# Designing a minibinder against an Agromyces addiction module component

The target is an addiction module component from Agromyces, possibly a single domain of it.

Target sequence: MGMTEDTAAGRVEIERWWPHLSIEAKHRLLAELDADLDAETVAEIESITGGAAPDRLTPAEQRFVITQIEAVD

Starting binder sequence: PALVIAEVRRMFGGRNANKFERYLDDNLPPGASDDEAADAMVDFIDDLAKKLEGKRPDTAIYYREAKDYYRKLLEELIAAARAS

Predicted complex (target, then binder):
């Protein structure tokens, strides 16, 4: 199995899974945006995407999350 | 109300937490309980969600789902603080 290219090509855009995360998973993720995602959150993402999940957020993904929770004014 | 304000900051961001502090000053008497502040948080976030529906529907959905969950979480945190 050629997993290297699948891994690089298989990173799912956060916009596809963030809205579908349970509120419990969002709460855990928001506690430490720059930490490794916990196994339960990774499992939810895998379920949503059909297989692909990151092990932590990139800085761009962290900024995306902030825009989703602080879109006020 | 520091416990409630900290949770708003964590889950809805610092700008919303600052607005929430002002909301508390305007809507609750001095010395309001943590339970009263948590109820006010639900109202505050619900109003934000209504304002965002047309502009940021995904954020409005998050606020609506989150407010009830975080109210229940705050109830547990408040009970734990009282017990200790």
């Amino acid at each position: 199995m050629g997993m290297t290219e699948d891994t690089a090509a298989g990173r799912v855009e956060i916009e596809r899974w963030w809205p579908h995360l349970s509120i419990e998973a969002k709460h855990r993720l928001l506690a430490e945006l720059d930490a490794d995602l916990d196994a339960e959150t990774v499992a939810e993402i895998e379920s949503i995407t059909g297989g692909a999940a990151p092990d932590r957020l990139t800085p761009a993904e962290q900024r995306f999350v902030i825009t989703q929770i602080e879109a006020v004014d | 109300p520091a416990l409630v304000i900290a949770e708003v900051r964590r889950m809805f961001g610092g700008r919303n937490a600052n607005k929430f502090e002002r909301y508390l000053d305007d809507n609750l008497p001095p010395g309001a309980s943590d339970d009263e502040a948590a109820d006010a948080m639900v109202d505050f976030i619900d109003d934000l969600a209504k304002k965002l529906e047309g502009k940021r529907p995904d954020t409005a959905i998050y606020y609506r789902e989150a407010k009830d969950y975080y109210r229940k979480l705050l109830e547990e945190l408040i009970a734990a603080a009282r017990a200790s």

Every structure and binding outcome below comes from prediction, and none has been measured.

## 1. Y63Q and L73N

Problem: How does the starting binder respond to Y63Q and L73N, both in helix 4?

Solution: The modelled interaction gets much weaker, so the start remains the parent sequence. There, Tyr63 rests against target Ile69 and hydrogen-bonds to its backbone, while Leu73 meets target His27. The variant has no reliable placement. Lost nonpolar surface is a plausible cause, but either edit could be responsible.

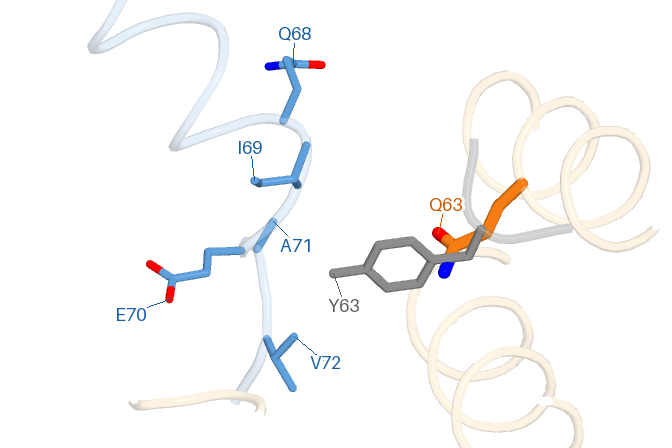
Y63Q laid onto the parent's pose near target Gln68 to Val72, with the old side chain gray, the new one orange and target residues blue. The close-ups each come from a single predicted structure, whose polar contacts are dashed; the text follows the consensus of the predictions, so the two can differ.

## 2. K55R and K67R

Problem: What follows from K55R in helix 3 and K67R in helix 4?

Solution: Together they strengthen the modelled interaction, and both enter the parent sequence. Unlike the lysine, Arg55 brushes target Ala71 and Asp73, whose negative charge may suit it. Binder position 67 has no lasting contact before or after. Elsewhere, binder Glu7 and Arg10 gain hydrogen bonds to target His27, so the benefit may be partly indirect.

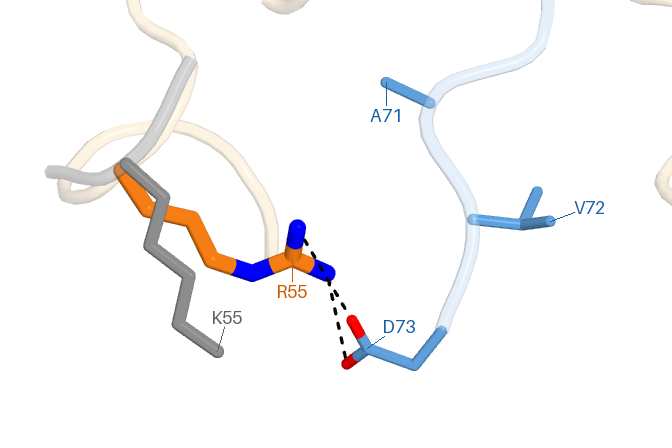
K55R beside target Ala71, Val72 and Asp73.

## 3. R56V and A66D

Problem: How does a variant fare with R56V in the loop before helix 4 and A66D within that helix?

Solution: Its modelled interaction is far weaker, and both edits are dropped. In the parent, Arg56 lies against target Ala71 and Ala66 grazes target Ile23. The variant cannot be placed with confidence. Valine may lack the necessary reach, or aspartate may put a costly charge beside a hydrophobic side chain.

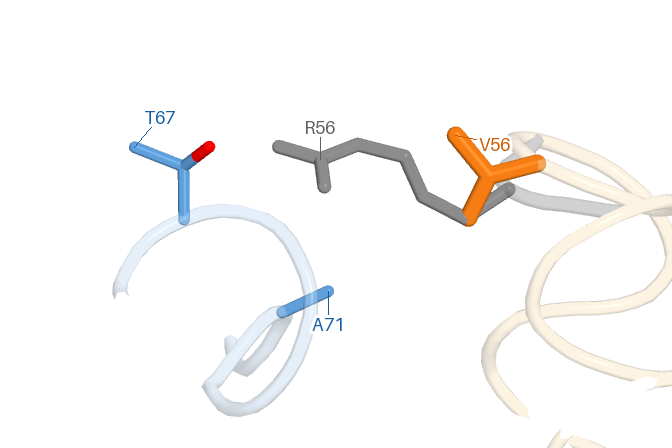
R56V superimposed on the parent's pose, with target Thr67 and Ala71.

## 4. R56M and Y62I

Problem: What happens when loop edit R56M accompanies Y62I in helix 4?

Solution: The pair greatly weakens the modelled interaction, and the parent sequence stands. No dependable pose remains. Binder Arg56 had contacted target Ala71, while Tyr62 had spanned target Ile23, Lys26 and Ile69. A branched isoleucine probably cannot cover the same surface as a ring, though the loop edit may contribute.

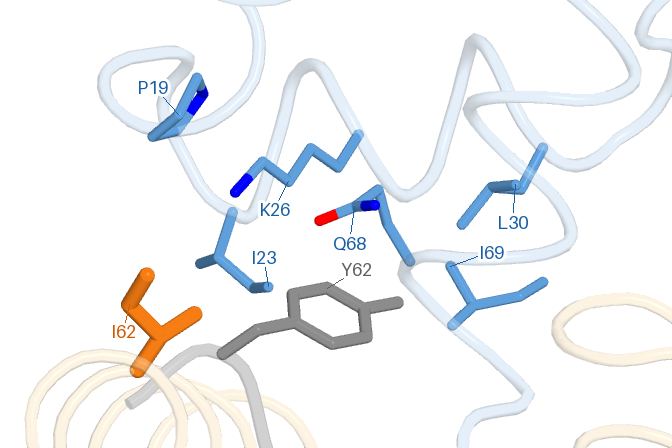
Y62I overlaid on the parent's pose, among target residues including Ile23, Lys26 and Ile69.

## 5. R10S and G14K

Problem: What is the effect of R10S in helix 1 with G14K in helix 2?

Solution: The modelled interaction stays about the same, and neither edit is kept. Ser10 trades arginine's contacts with target His27, Leu30 and Ala31 for a hydrogen bond to the Leu30 backbone. Lys14 only skims target Glu70, to which glycine made a backbone hydrogen bond. A new salt bridge from binder Glu65 to target Lys26 may offset these losses.

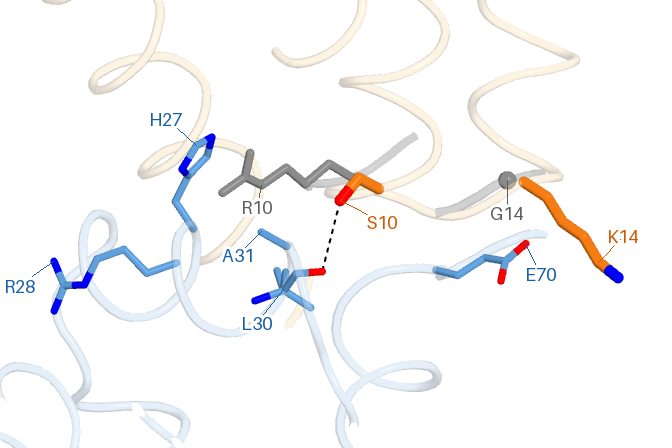
R10S and G14K with target His27, Arg28, Leu30, Ala31 and Glu70.

## 6. E65R

Problem: E65R reverses a charge on helix 4. What is the result?

Solution: A much weaker modelled interaction rules the edit out. Binder Glu65 makes only light contact with target Ile23, yet with arginine there the binder has no convincing placement. That contact does not explain so large an effect, although repulsion from target Lys26 is a possibility.

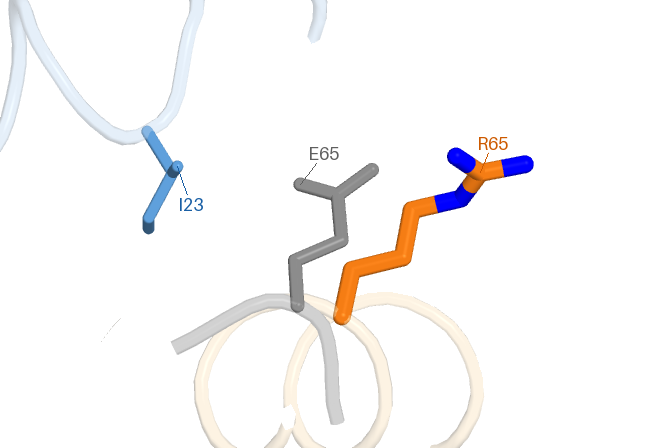
E65R laid onto the parent's pose beside target Ile23.

## 7. G13V and R55K

Problem: How do G13V, in the loop after helix 1, and R55K in helix 3 affect the design?

Solution: The modelled interaction weakens sharply, and the variant is discarded. The parent's Gly13 sits at the edge of target Ile69 and Glu70, and its Arg55 near target Ala71 and Asp73. The variant's pose is uncertain. Since the starting binder docks with Lys55, suspicion falls on valine crowding or straining the turn, but that edit is not tested alone.

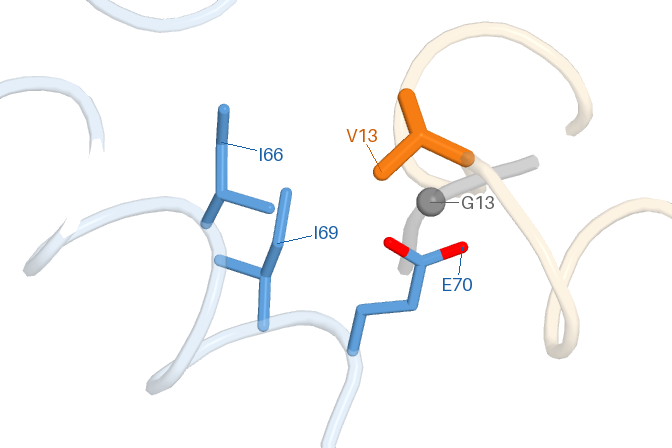
G13V overlaid on the parent's pose near target Ile66, Ile69 and Glu70.

## 8. G31D and L77E

Problem: What do two added acids do, G31D in a loop and L77E in helix 4?

Solution: The modelled interaction gets stronger, making this variant the parent sequence. Neither position steadily touches the target before or after, so direct contacts offer no explanation. Elsewhere, binder Lys72 gains a salt bridge to target Glu24 and Glu65 settles against target Ile23. Binder Arg10 loses contacts with target His27, as does Met11 with target Ile23.

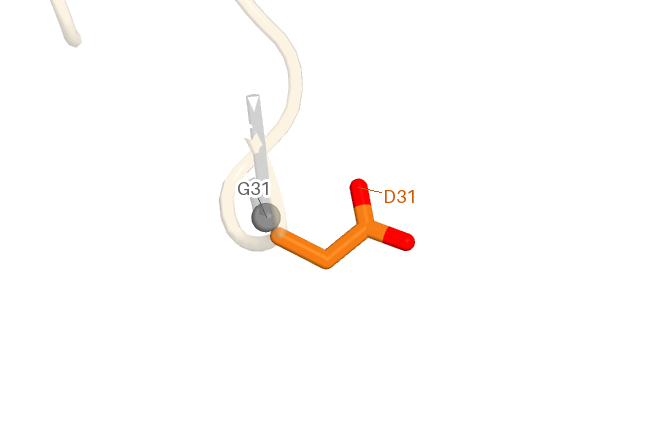
G31D, with no target residue near enough to draw.

## 9. R15K

Problem: Does R15K in helix 2 make a difference?

Solution: The modelled interaction is essentially unchanged, and Arg15 stays. Both residues lie against target Glu70 and make a backbone hydrogen bond to it, which probably does not require arginine's side chain. Lysine adds contact with target Val72, and binder Arg56 bonds to the backbone of target Thr67, without evident benefit.

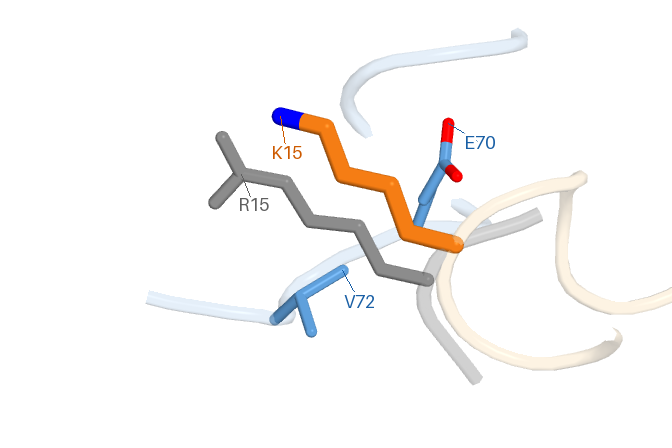
R15K beside target Glu70 and Val72.

## 10. N16T and R56L

Problem: What comes of pairing N16T in helix 2 with loop edit R56L?

Solution: This variant has a far weaker modelled interaction and is set aside. Thr16, like asparagine, only brushes the target around Ile69 and Glu70, while Leu56 loses arginine's contact with target Ala71. Hydrogen bonds from binder Glu7 and Arg15 to target His27 and Glu70, respectively, also disappear, although binder Tyr70 gains one to His27. The damage seems to spread beyond the edited sites.

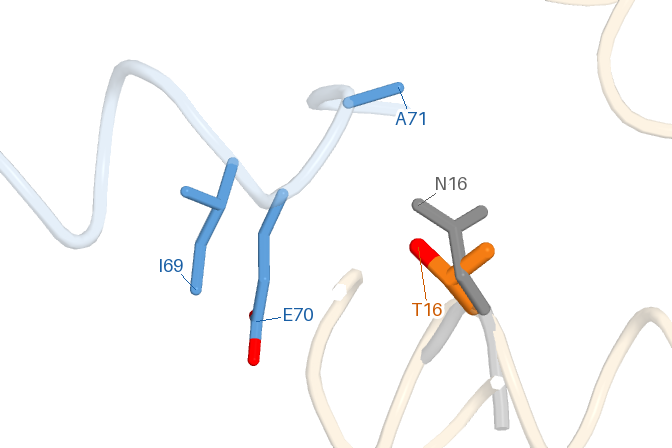
N16T with target Ile69, Glu70 and Ala71.

## 11. R10Q and Y63S

Problem: How does the binder respond to R10Q in helix 1 and Y63S in helix 4?

Solution: The modelled interaction becomes much weaker, so neither edit carries forward. No trustworthy pose emerges. In this parent, Arg10 touches the target only lightly, whereas Tyr63 presses on target Ile69 and bonds to the backbones of Ile69 and Ala71. Losing the ring is the likelier cause, though the two edits are not separated.

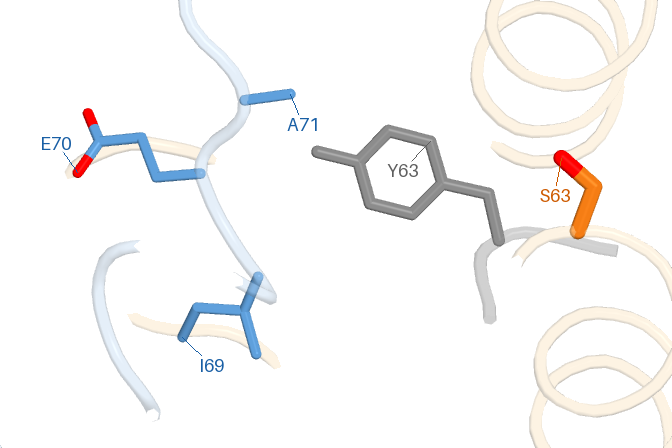
Y63S superimposed on the parent's pose, with target Ile69, Glu70 and Ala71.

## 12. Y70S

Problem: Y70S replaces a ring on helix 4 with a small polar side chain. What happens?

Solution: The modelled interaction gets much stronger, and Y70S joins the parent sequence. Tyr70 only grazed target His27, and serine makes no steady contact. Binder Arg10 now lies against that histidine and hydrogen-bonds to its side chain and backbone, suggesting that the tyrosine hindered this arrangement. The gain comes despite binder Thr59 leaving target Ala71 and Lys72 losing its salt bridge to target Glu24.

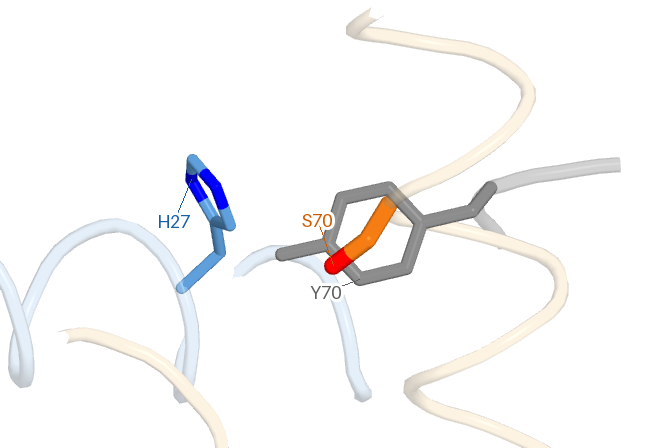
Y70S beside target His27.

## 13. R15K and Y62F

Problem: What does R15K in helix 2 do alongside Y62F in helix 4?

Solution: The modelled interaction holds about level, and the parent sequence is retained. Lys15 preserves the contacts with target Glu70, and Phe62 covers target Ile23, Lys26 and Ile69 as tyrosine does. The ring therefore appears to matter more than its hydroxyl. New contacts from binder Leu48 and Leu52 to target Val72 bring no net gain.

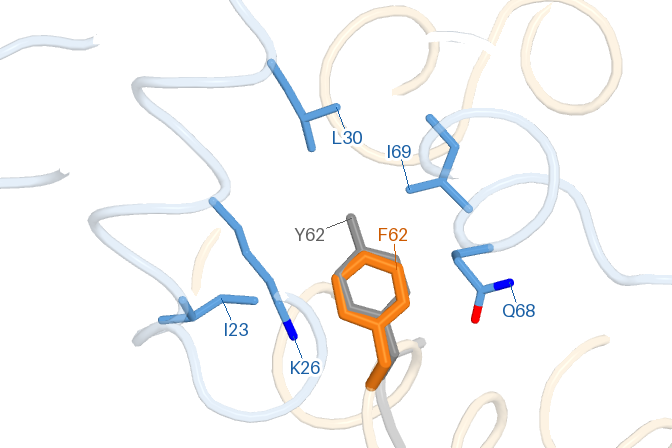
Y62F among target Ile23, Lys26, Leu30, Gln68 and Ile69.

## 14. I61K

Problem: What is the outcome of I61K in helix 4?

Solution: There is little change in the modelled interaction, and the edit is not adopted. Neither isoleucine nor lysine steadily contacts the target, which probably explains why a charge is tolerated here.

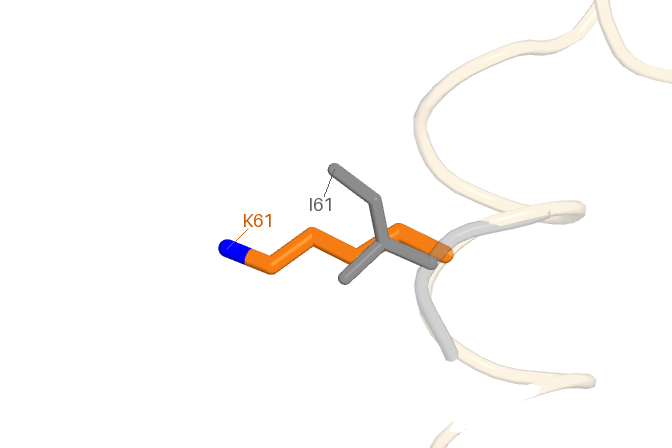
I61K, with no target residue close enough to show.

## 15. R55H and A66W

Problem: How does a variant with R55H in helix 3 and A66W in helix 4 compare?

Solution: Its modelled interaction is much weaker, and it is dropped. His55 loses arginine's slight contact with target Asp73. Where alanine just reached target Ile23, Trp66 spreads over Ile23, Lys26, Leu30 and Ile69. However, binder Tyr62 loses target Ile23 and Ile69, and binder Met11 also loses Ile23. The tryptophan may win its contacts by displacing better-fitting neighbours.

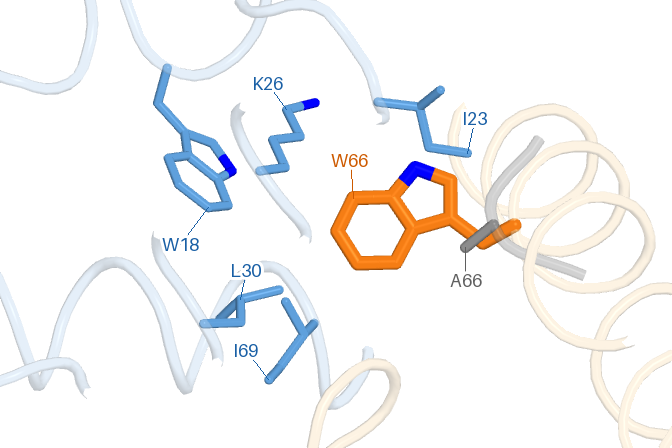
A66W among target Trp18, Ile23, Lys26, Leu30 and Ile69.

## 16. R10K and F12R

Problem: What follows from R10K and F12R, both in helix 1?

Solution: They weaken the modelled interaction greatly, and neither is kept. The binder no longer has a credible pose. Lysine may not reproduce Arg10's hydrogen bonds to target His27, but serine was tolerated there in variant 5, on an earlier parent. Binder Phe12 only skims target Ile69 and Glu70, so a charge in its place may instead disturb the binder's own fold.

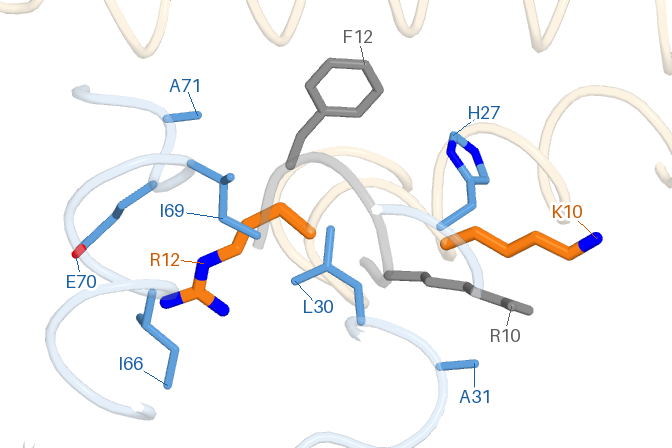
R10K and F12R laid onto the parent's pose, near target residues including His27, Leu30, Ile69 and Glu70.

## 17. M11I and L73H

Problem: What do M11I in helix 1 and L73H in helix 4 produce?

Solution: The modelled interaction gets weaker, leaving the parent sequence in place. Ile11 keeps methionine's contacts with target His27 and Leu30 but misses Ile23. His73 meets target His27 as leucine does, yet binder Arg10 loses its hold on that residue. Either edit could have altered the fit around the target histidine.

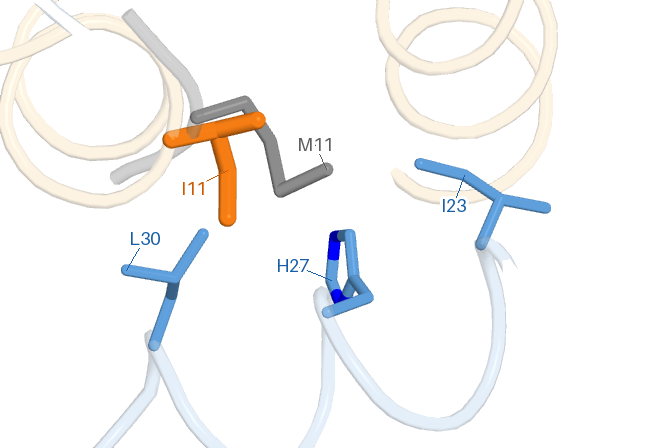
M11I with target Ile23, His27 and Leu30.

## 18. L52N and Y63F

Problem: How does the design fare with L52N in helix 3 and Y63F in helix 4?

Solution: The modelled interaction is about as strong as before, and the edits are not retained. Asn52 touches target Ala71 more lightly than leucine does. Phe63 gives up tyrosine's hydrogen bonds to the backbones of target Ile69 and Ala71 but rests against both residues. Set beside the glutamine and serine variants, this suggests that the ring is the main requirement at binder position 63.

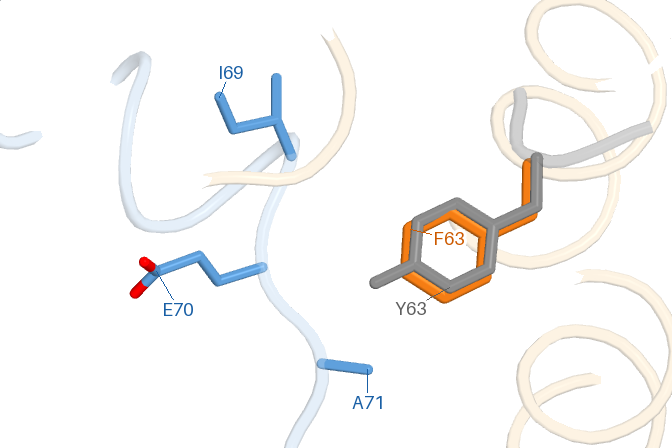
Y63F beside target Ile69, Glu70 and Ala71.

## 19. R56Y

Problem: What happens when R56Y puts a ring in the loop before helix 4?

Solution: The modelled interaction hardly shifts, so Arg56 remains. Tyrosine exchanges arginine's hydrogen bond to the backbone of target Val72 for packing against the same residue. Either contact seems to serve. The valine, methionine and leucine variants each carried a second edit, so they do not establish a need for arginine.

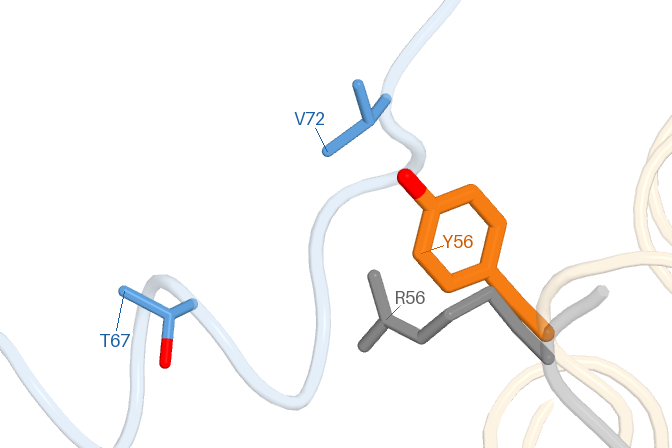
R56Y with target Thr67 and Val72.

## The resulting design

Variant 12 is the best overall. It carries G31D, K55R, K67R, Y70S and L77E, its interface is confidently predicted, and its modelled interaction is much stronger than that of the start.

Final binder sequence: PALVIAEVRRMFGGRNANKFERYLDDNLPPDASDDEAADAMVDFIDDLAKKLEGRRPDTAIYYREARDYSRKLLEEEIAAARAS

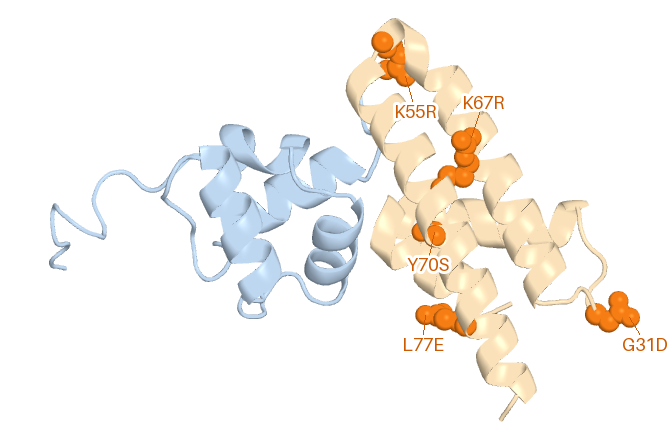
The whole final complex, with the target pale blue, the binder pale orange and side chains that differ from the start as orange spheres.

## What this target wants from a binder

The predictions favor aromatic rings at binder positions 62 and 63, covering target Ile23, Lys26 and Ile69. Phenylalanine appears adequate at either site. Around target His27, they favor hydrogen bonds from binder Glu7 and Arg10, packing from Met11, Tyr69 and Leu73, and a small serine in place of tyrosine at position 70.

Along target Glu70 to Val72, binder Gly14 and Arg15 supply backbone hydrogen bonds and Leu52 adds nonpolar contact. Binder position 15 also accepts lysine, and position 56 takes arginine or tyrosine. The K55R/K67R and G31D/L77E edits are supported only as pairs.

The predictions disfavor arginine at binder position 65. With less certainty, because the edits came in pairs, they also disfavor losing either ring at 62 or 63, bulk or negative charge at 66, valine at 13 and arginine at 12.